# Designing a minibinder for amidophosphoribosyltransferase

The target was amidophosphoribosyltransferase from Pseudomonadota.

Target sequence: MLIGRQIRAITYHDPCPITQAASRHHSLFQHEGLARQMLISLKYNHALWTVPILGDMLVEAMRVTGDDQALVMPIPMHWRRRAQQGYNPPGLLARWVARSLRVPMRARTLVRLQHKPPQQSLSREERLSNMVGCFALRGRLPRKVTVIDDVYTTGATLREAVATLNRDNIEVSAWVITQTDVSTVPST

Starting binder sequence: MSVLEEAREFREEVKRESEGSDYVTLEIEVRNDDGSTLTVPVRKPAKRLIGALENLIAELEREQ

The predicted pose of the binder on its target:
């Protein structure tokens, strides 16, 4: 086992009540040890050599699960951080995956809005997560897509991105490198 | 065990497992919410994985 850690369970999301679109996500590792360190190095230290390593793990996991034919998209980074770093780590991973699987990629169709007006009605908990309404679609997509992200923590980012896609009747399979051990998705 | 120690141990494991082959096969075990598991094999050129681990080790050594 690569880093001595197990991939986390598949998590299913309730279908969109309007479009019936449904989604799931997979995480390769717990957010700890070597996997965590590789993501830190990629994010903060320009460790681009991590991309083929982590990307090939995504590719092989997606092939084994049969989730290897859909158009690939990254979770977009906030514009301020993109200006600071010069690249989006999920974008690099998504490009590697799409090239390896020979599927289309759309790097700029799911977008993170550059600002959100303050909402006075938001609770303290909502302001801490503050992902409601932070994504939009800029273009057409097929009915099924794969979304790539680097870390799943509370799930707020991924949940809002998936909801945005589901509202447009797009089914999502999401893949992340690491997930924290927080119980953020109560199953029923 | 520190991440530096983990990286060093994994590098040596990859070296051992790659004797007689250019590739190593890593097994990632997926655990679903219902307790079921799925084993995912990942084939990787051994030299590329060793090189990546050496880069990580060097980075971590500089931070000590």
């Amino acid at each position: 086992m690569l880093i001595g850690r197990q991939i986390r369970a598949i998590t299913y999301h309730d279908p969109c009540p309007i479009t019936q679109a449904a989604s799931r996500h997979h995480s390769l590792f717990q957010h700890e040890g070597l996997a965590r360190q590789m993501l830190i190095s990629l994010k903060y230290n320009h460790a681009l050599w991590t991309v083929p390593i982590l990307g090939d793990m995504l590719v092989e996991a997606m092939r084994v699960t049969g989730d290897d034919q859909a158009l690939v998209m990254p979770i977009p980074m906030h514009w301020r951080r993109r200006a600071q770093q010069g690249y989006n780590p999920p974008g690099l991973l998504a490009r590697w995956v799409a090239r390896s699987l020979r599927v289309p990629m759309r790097a700029r169709t799911l977008v993170r809005l550059q600002h959100k007006p303050p909402q006075q009605s938001l609770s303290r908990e909502e302001r801490l997560s503050n992902m409601v309404g932070c994504f939009a679609l800029r273009g057409r997509l097929p009915r099924k897509v794969t979304v790539i992200d680097d870390v799943y923590t509370t799930g707020a980012t991924l949940r809002e991105a998936v909801a945005t896609l589901n509202r447009d009747n797009i089914e999502v399979s999401a893949w992340v490198i690491t997930q924290t051990d927080v119980s953020t998705v109560p199953s029923t | 065990m520190s991440v530096l120690e983990e990286a060093r141990e994994f590098r040596e494991e990859v070296k051992r497992e790659s004797e007689g082959s250019d590739y190593v096969t890593l097994e990632i075990e997926v655990r679903n919410d219902d307790g079921s598991t799925l084993t995912v094999p990942v084939r990787k050129p051994a030299k590329r994985l060793i090189g990546a681990l050496e880069n990580l080790i060097a980075e971590l050594e500089r931070e000590q």

All structures and effects below came from comparing computed models of the complex, not from measurement.

## The binder's second helix and first strand

The first design carried Leu60His in the binder's second helix, where leucine rested against target Gln37. Predicted binding was essentially unchanged, and leucine was retained. Histidine found no steady partner and the binder shifted, suggesting that this leucine contact contributed little.

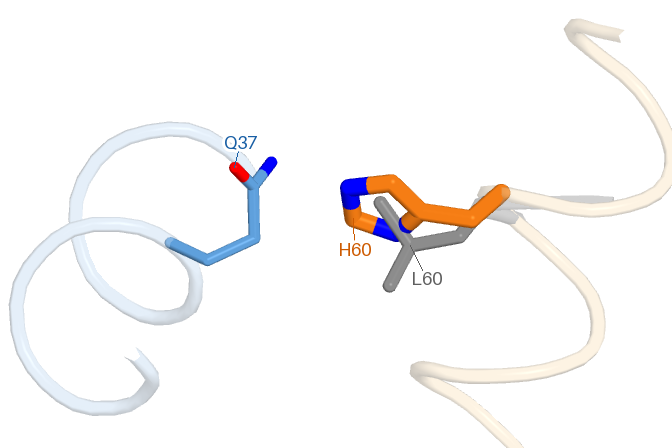
Leu60His beside target Gln37, with the old side chain in gray, the new one in orange and the target in blue. The close-ups each come from a single predicted structure, whose polar contacts are dashed; the text counts only contacts that most of the models share.

Glu29Tyr changed a first-strand residue that touched target Met1 and Gln6 and shared a backbone hydrogen bond with Ile7. The mutation was expected to enhance affinity, and this became the working design. In a shifted pose, tyrosine kept the target Gln6 and Ile7 contacts. It gained no new partner, so the contacts did not explain the benefit.

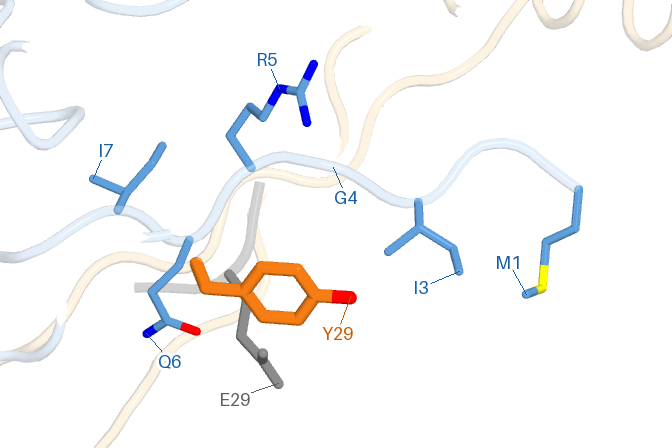
Glu29Tyr with target Met1, Gln6, Ile7 and their neighbors.

Ile28Met/Asn55Gln altered a strand isoleucine lying against target Ile7 and a second-helix asparagine against target Trp49. Predicted binding was much weaker, and both mutations were dropped. Methionine additionally reached target Met57 and Ala61, and glutamine added a hydrogen bond to Trp49, but binder Val40 lost target Ala61. The longer methionine may have crowded its neighbor, although either mutation could have been responsible.

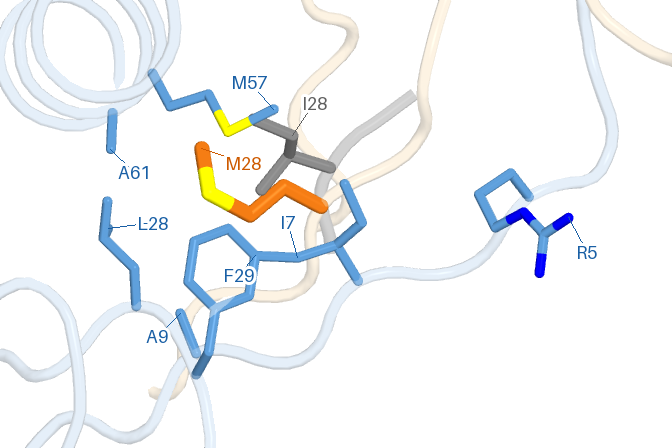
Ile28Met among target residues including Ile7, Met57 and Ala61.

Tyr29Asn replaced the tyrosine that touched target Gln6 and paired with the Ile7 backbone. It was computed to be favorable and entered the working design. Asparagine only grazed target Gln6, Ser27 and Leu28, while binder Arg31 gained a backbone hydrogen bond to target Ser27 and binder Val3 lost target Leu34. The smaller polar residue may have let the binder's strand settle against the target strand containing Ser27.

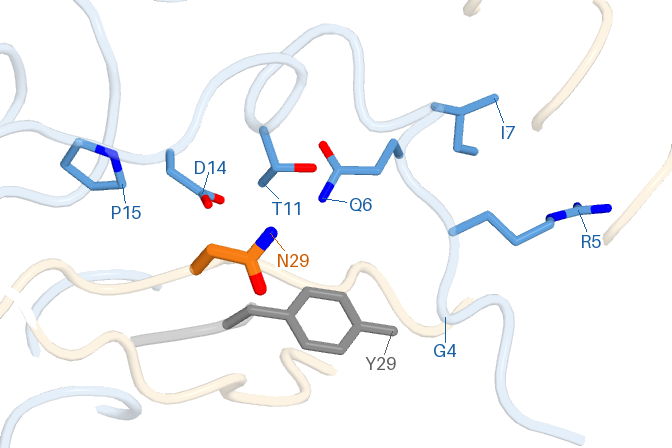
Tyr29Asn with target residues including Arg5, Gln6 and Ile7.

## The target's N-terminus and nearby helix

Glu17Arg reversed a charge in the binder's first helix, where glutamate leaned on target Ile3. This was predicted to destabilize the complex and was not kept. The binder moved, bringing arginine against target Met1, and binder residues 31 to 33 lost hydrogen bonds to the target's His25–Ser27 strand. New contacts at the target's N-terminus apparently did not repay that loss.

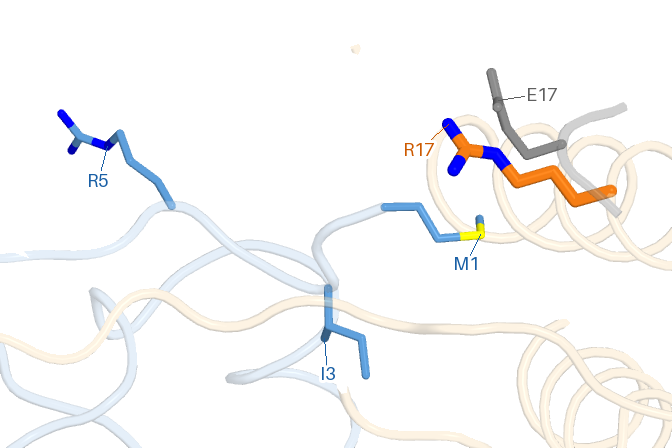
Glu17Arg with target Met1, Ile3 and Arg5.

In Phe10Leu/Thr25Ile, the original first-helix phenylalanine touched target Leu34, while the strand threonine touched target Leu2 and paired with the Ile3 backbone. The pair was expected to reduce affinity and was set aside. Leucine met target Met1 instead, and isoleucine only brushed it. Losing either the aromatic packing or the backbone pairing could have accounted for the decline.

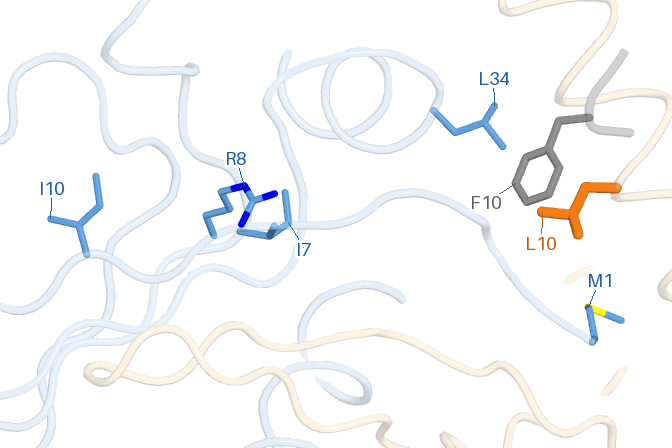
Phe10Leu with target residues including Met1 and Leu34.

Glu59Lys replaced a second-helix glutamate that hydrogen-bonded to target Ser41 and Asn45. The change was computed to be strongly unfavorable, so glutamate stayed. Lysine bonded to target Gln37 and lay against Ser41, but the pose shifted, separating binder Val30 from target Trp175 and breaking the bond from binder Arg31 to target Ser27. These distant losses may have mattered more than the local exchange.

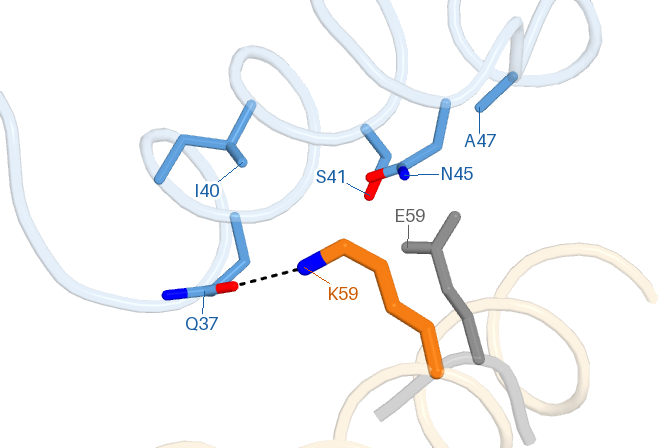
Glu59Lys with target Gln37, Ser41, Asn45 and their neighbors.

## Along the binder's first strand

Thr25Lys changed only the threonine that contacted target Leu2 and the Ile3 backbone. Predicted binding was far weaker, and the design was discarded. Lysine merely skimmed target Met1, and the displaced binder lost contacts with target His26, Ser27 and Trp175. Both lysine and the earlier isoleucine lacked the pairing with target Ile3, suggesting that small, polar threonine helped align this end of the strand.

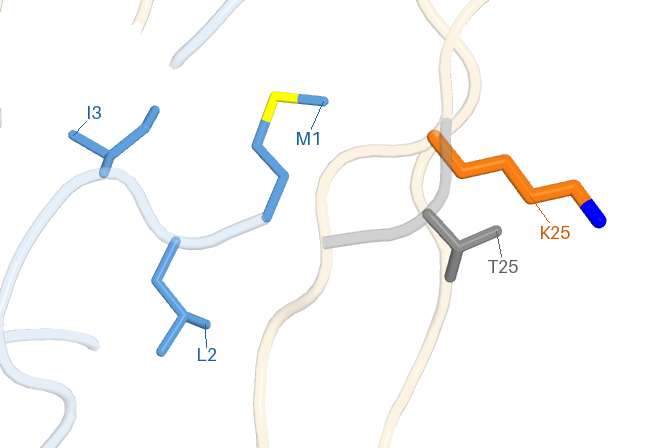
Thr25Lys with target Met1, Leu2 and Ile3.

Glu27Pro replaced a residue in only light contact with target Ile3, Gly4 and Arg5. It was predicted to destabilize the complex greatly and was rejected. Proline settled against target Met1 and Leu2, with a backbone hydrogen bond to Gln6, but the binder shifted and lost its bonds to target His25–Ser27. Proline restricts the backbone and lacks an amide hydrogen, which probably made it a poor fit for this strand.

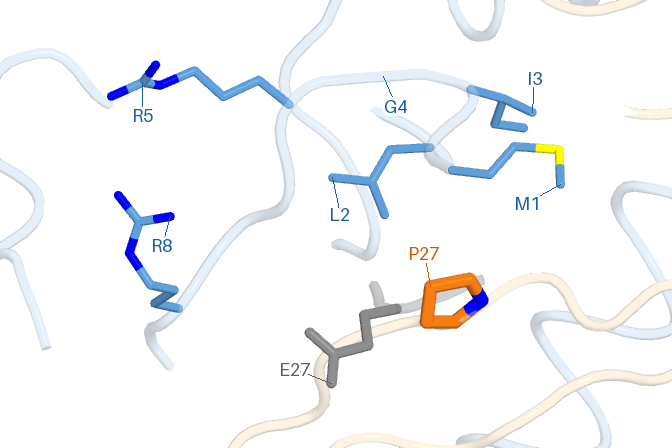
Glu27Pro with target residues including Met1, Leu2 and Ile3.

Glu27Tyr/Asp33Thr changed the same lightly engaged glutamate and a loop aspartate that touched target Arg24 and His25, hydrogen-bonding to the latter's backbone. Predicted binding was weaker, so neither mutation was carried forward. Tyrosine paired with target Met1 and threonine formed a backbone hydrogen bond to target Tyr12, while the bonds to target His25–Ser27 disappeared. That loss was a plausible cause, though it could not be assigned to either mutation.

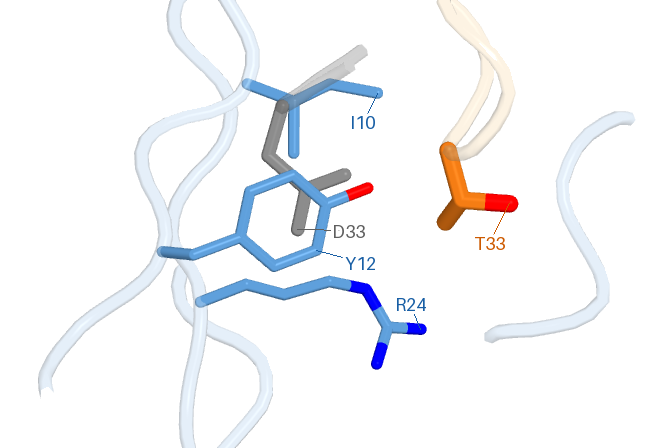
Asp33Thr with target Ile10, Tyr12 and Arg24, the old binder overlaid on the new pose.

Asn29Val replaced the asparagine that lightly touched target Gln6, Ser27 and Leu28. The computed effect was unfavorable, and asparagine remained. Valine restored the backbone bond to target Ile7 seen with glutamate and tyrosine. All three fared worse than asparagine, so that bond may have marked a less suitable local arrangement.

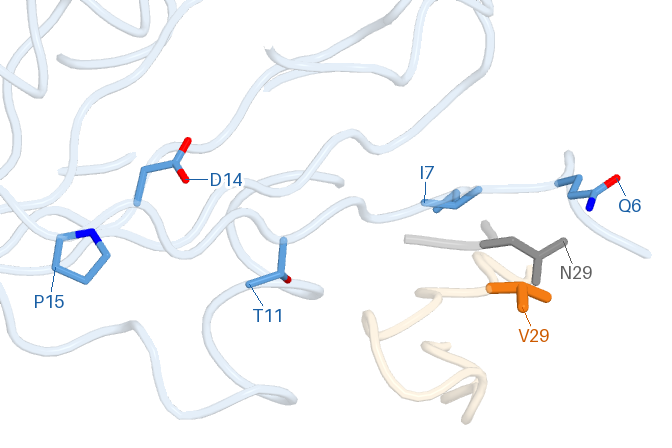
Asn29Val with target residues including Gln6 and Ile7.

Val30Gln put an amide where valine lay against target Trp175. It was expected to reduce affinity sharply and was dropped. Glutamine made only glancing contacts, including with target Ile7, Ala61 and Trp175, and the binder lost hydrogen bonds to target His26 and Ser27. This largely nonpolar patch probably suited a compact hydrocarbon better than a longer side chain needing polar partners.

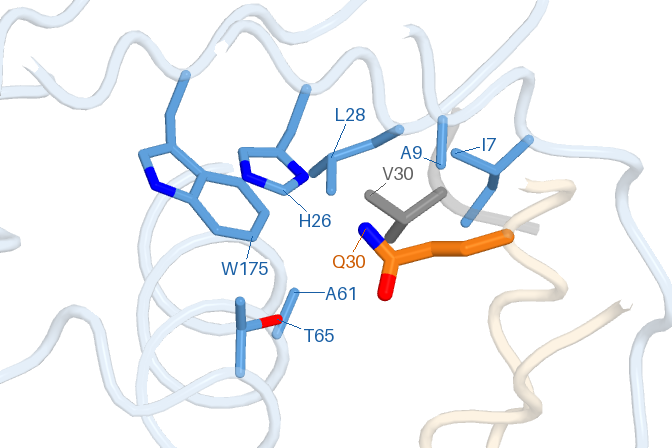
Val30Gln among target residues including Ile7, His26, Ala61 and Trp175.

## The binder's loop, second strand and second helix

Asp33Ser/Lys44Phe changed the loop aspartate beside target Arg24 and His25 and a second-strand lysine that formed a salt bridge with target Asp56. Predicted binding was stronger, and both mutations joined the working design. Serine preserved the hydrogen bonds to target His25. Phenylalanine spread across target Ile53, Asp56 and Met57, while binder Arg48 took over the salt bridge and also touched target Ile53. Adding nonpolar packing while keeping the charge paired may have helped, but neither mutation was tried alone.

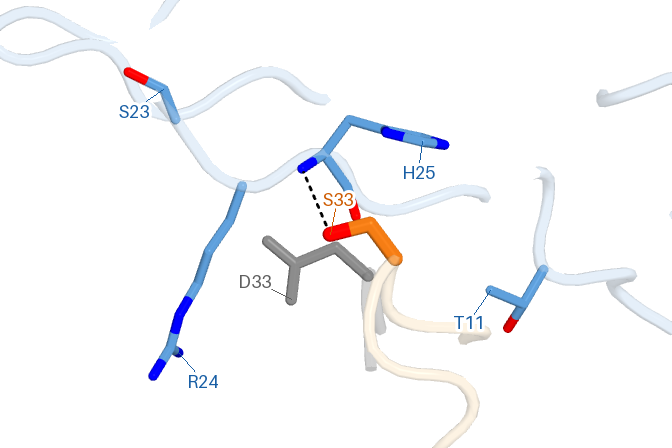
Asp33Ser with target Thr11, Ser23, Arg24 and His25.

Glu59Arg/Glu63Leu removed two second-helix glutamates, the first bonded to target Ser41 and Asn45 and the second just reaching Asn45. Expected affinity stayed about level, and the pair was not adopted. In a shifted pose, arginine hydrogen-bonded to target Gln37, Ser41 and Asn45, while leucine had no lasting contact. Positive charge alone therefore seemed an unlikely explanation for the earlier Glu59Lys result.

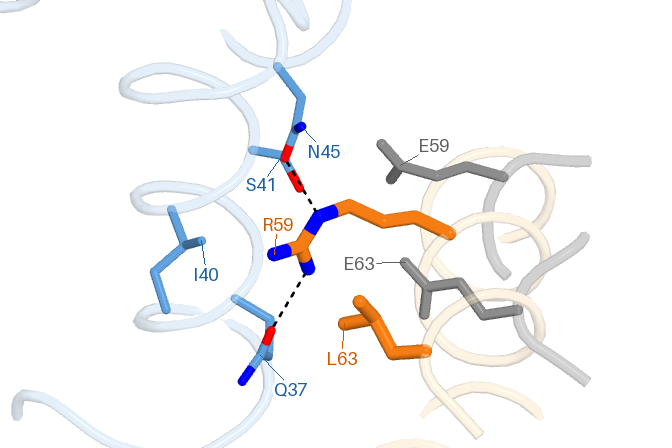
Glu59Arg/Glu63Leu with target Gln37, Ile40, Ser41 and Asn45.

Leu38Ile/Glu59Pro changed a second-strand leucine touching target Val64, along with the glutamate bonded to target Ser41 and Asn45. The combination was computed to be roughly neutral, leaving the working design as it was. Isoleucine only brushed target Val64 and Thr65, and proline had no steady partner. The glutamate's hydrogen bonds thus appeared dispensable, at least in this combination.

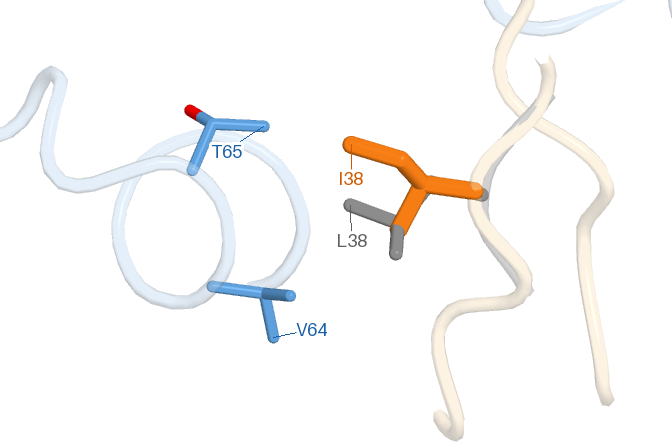
Leu38Ile with target Val64 and Thr65.

Asn32Ile replaced the residue just before the binder's loop, which hydrogen-bonded to target His26. Predicted binding hardly changed, and asparagine was kept. Isoleucine lay against target His26, and binder Val30 gained contact with target Leu28. Binder Ser33 gave up a hydrogen bond to target His25 but bonded to His26 through its backbone, so gains and losses probably canceled.

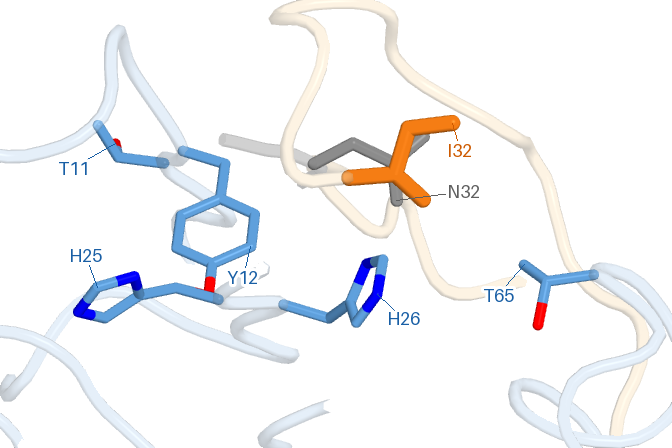
Asn32Ile with target residues including His25 and His26.

## The whole interface

The best design overall carried Glu29Asn/Asp33Ser/Lys44Phe. Its predicted binding was much stronger than that of the starting binder, and its interface was modelled with confidence.

Final binder sequence: MSVLEEAREFREEVKRESEGSDYVTLEINVRNSDGSTLTVPVRFPAKRLIGALENLIAELEREQ

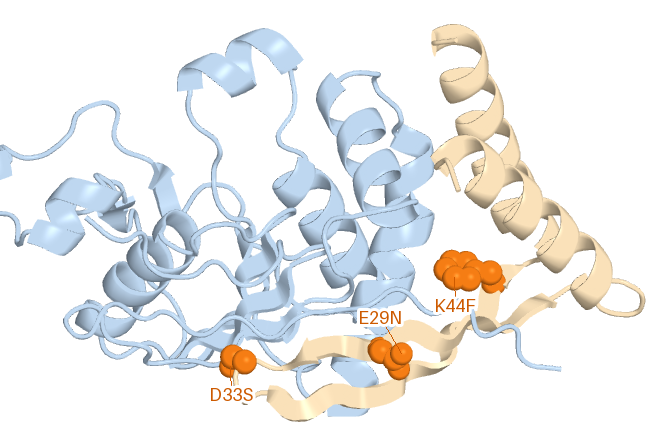
The final complex, with the target in pale blue, the binder in pale orange and the side chains that differ from the start as orange spheres.

The predictions favored a first strand secured at both ends by backbone hydrogen bonds: binder Thr25 and Glu27 to target Ile3, and binder Arg31 and the loop's Ser33 to target Ser27 and His25. Along this stretch, they preferred threonine at position 25, asparagine at 29, a compact nonpolar residue at 30 against target Trp175, and a small polar residue at 33.

Against the target helix spanning Ile53 to Val64, the favored surface was hydrophobic, with binder Ile28, Val40, Val42 and Phe44, alongside Arg48 to pair with target Asp56. Phe44 and Ser33 were supported only as a pair. Binder positions 32 and 60 tolerated the changes tried, as did 38 and 63 in double mutants, while 59 gave mixed results.

The predictions argued against lysine at binder position 25 or 59, proline at 27, glutamine at 30 and Ile28Met/Asn55Gln, and less strongly against arginine at 17. The most frequent warning sign was a loss of hydrogen bonds to the target's His25–Ser27 strand, even when new contacts appeared elsewhere.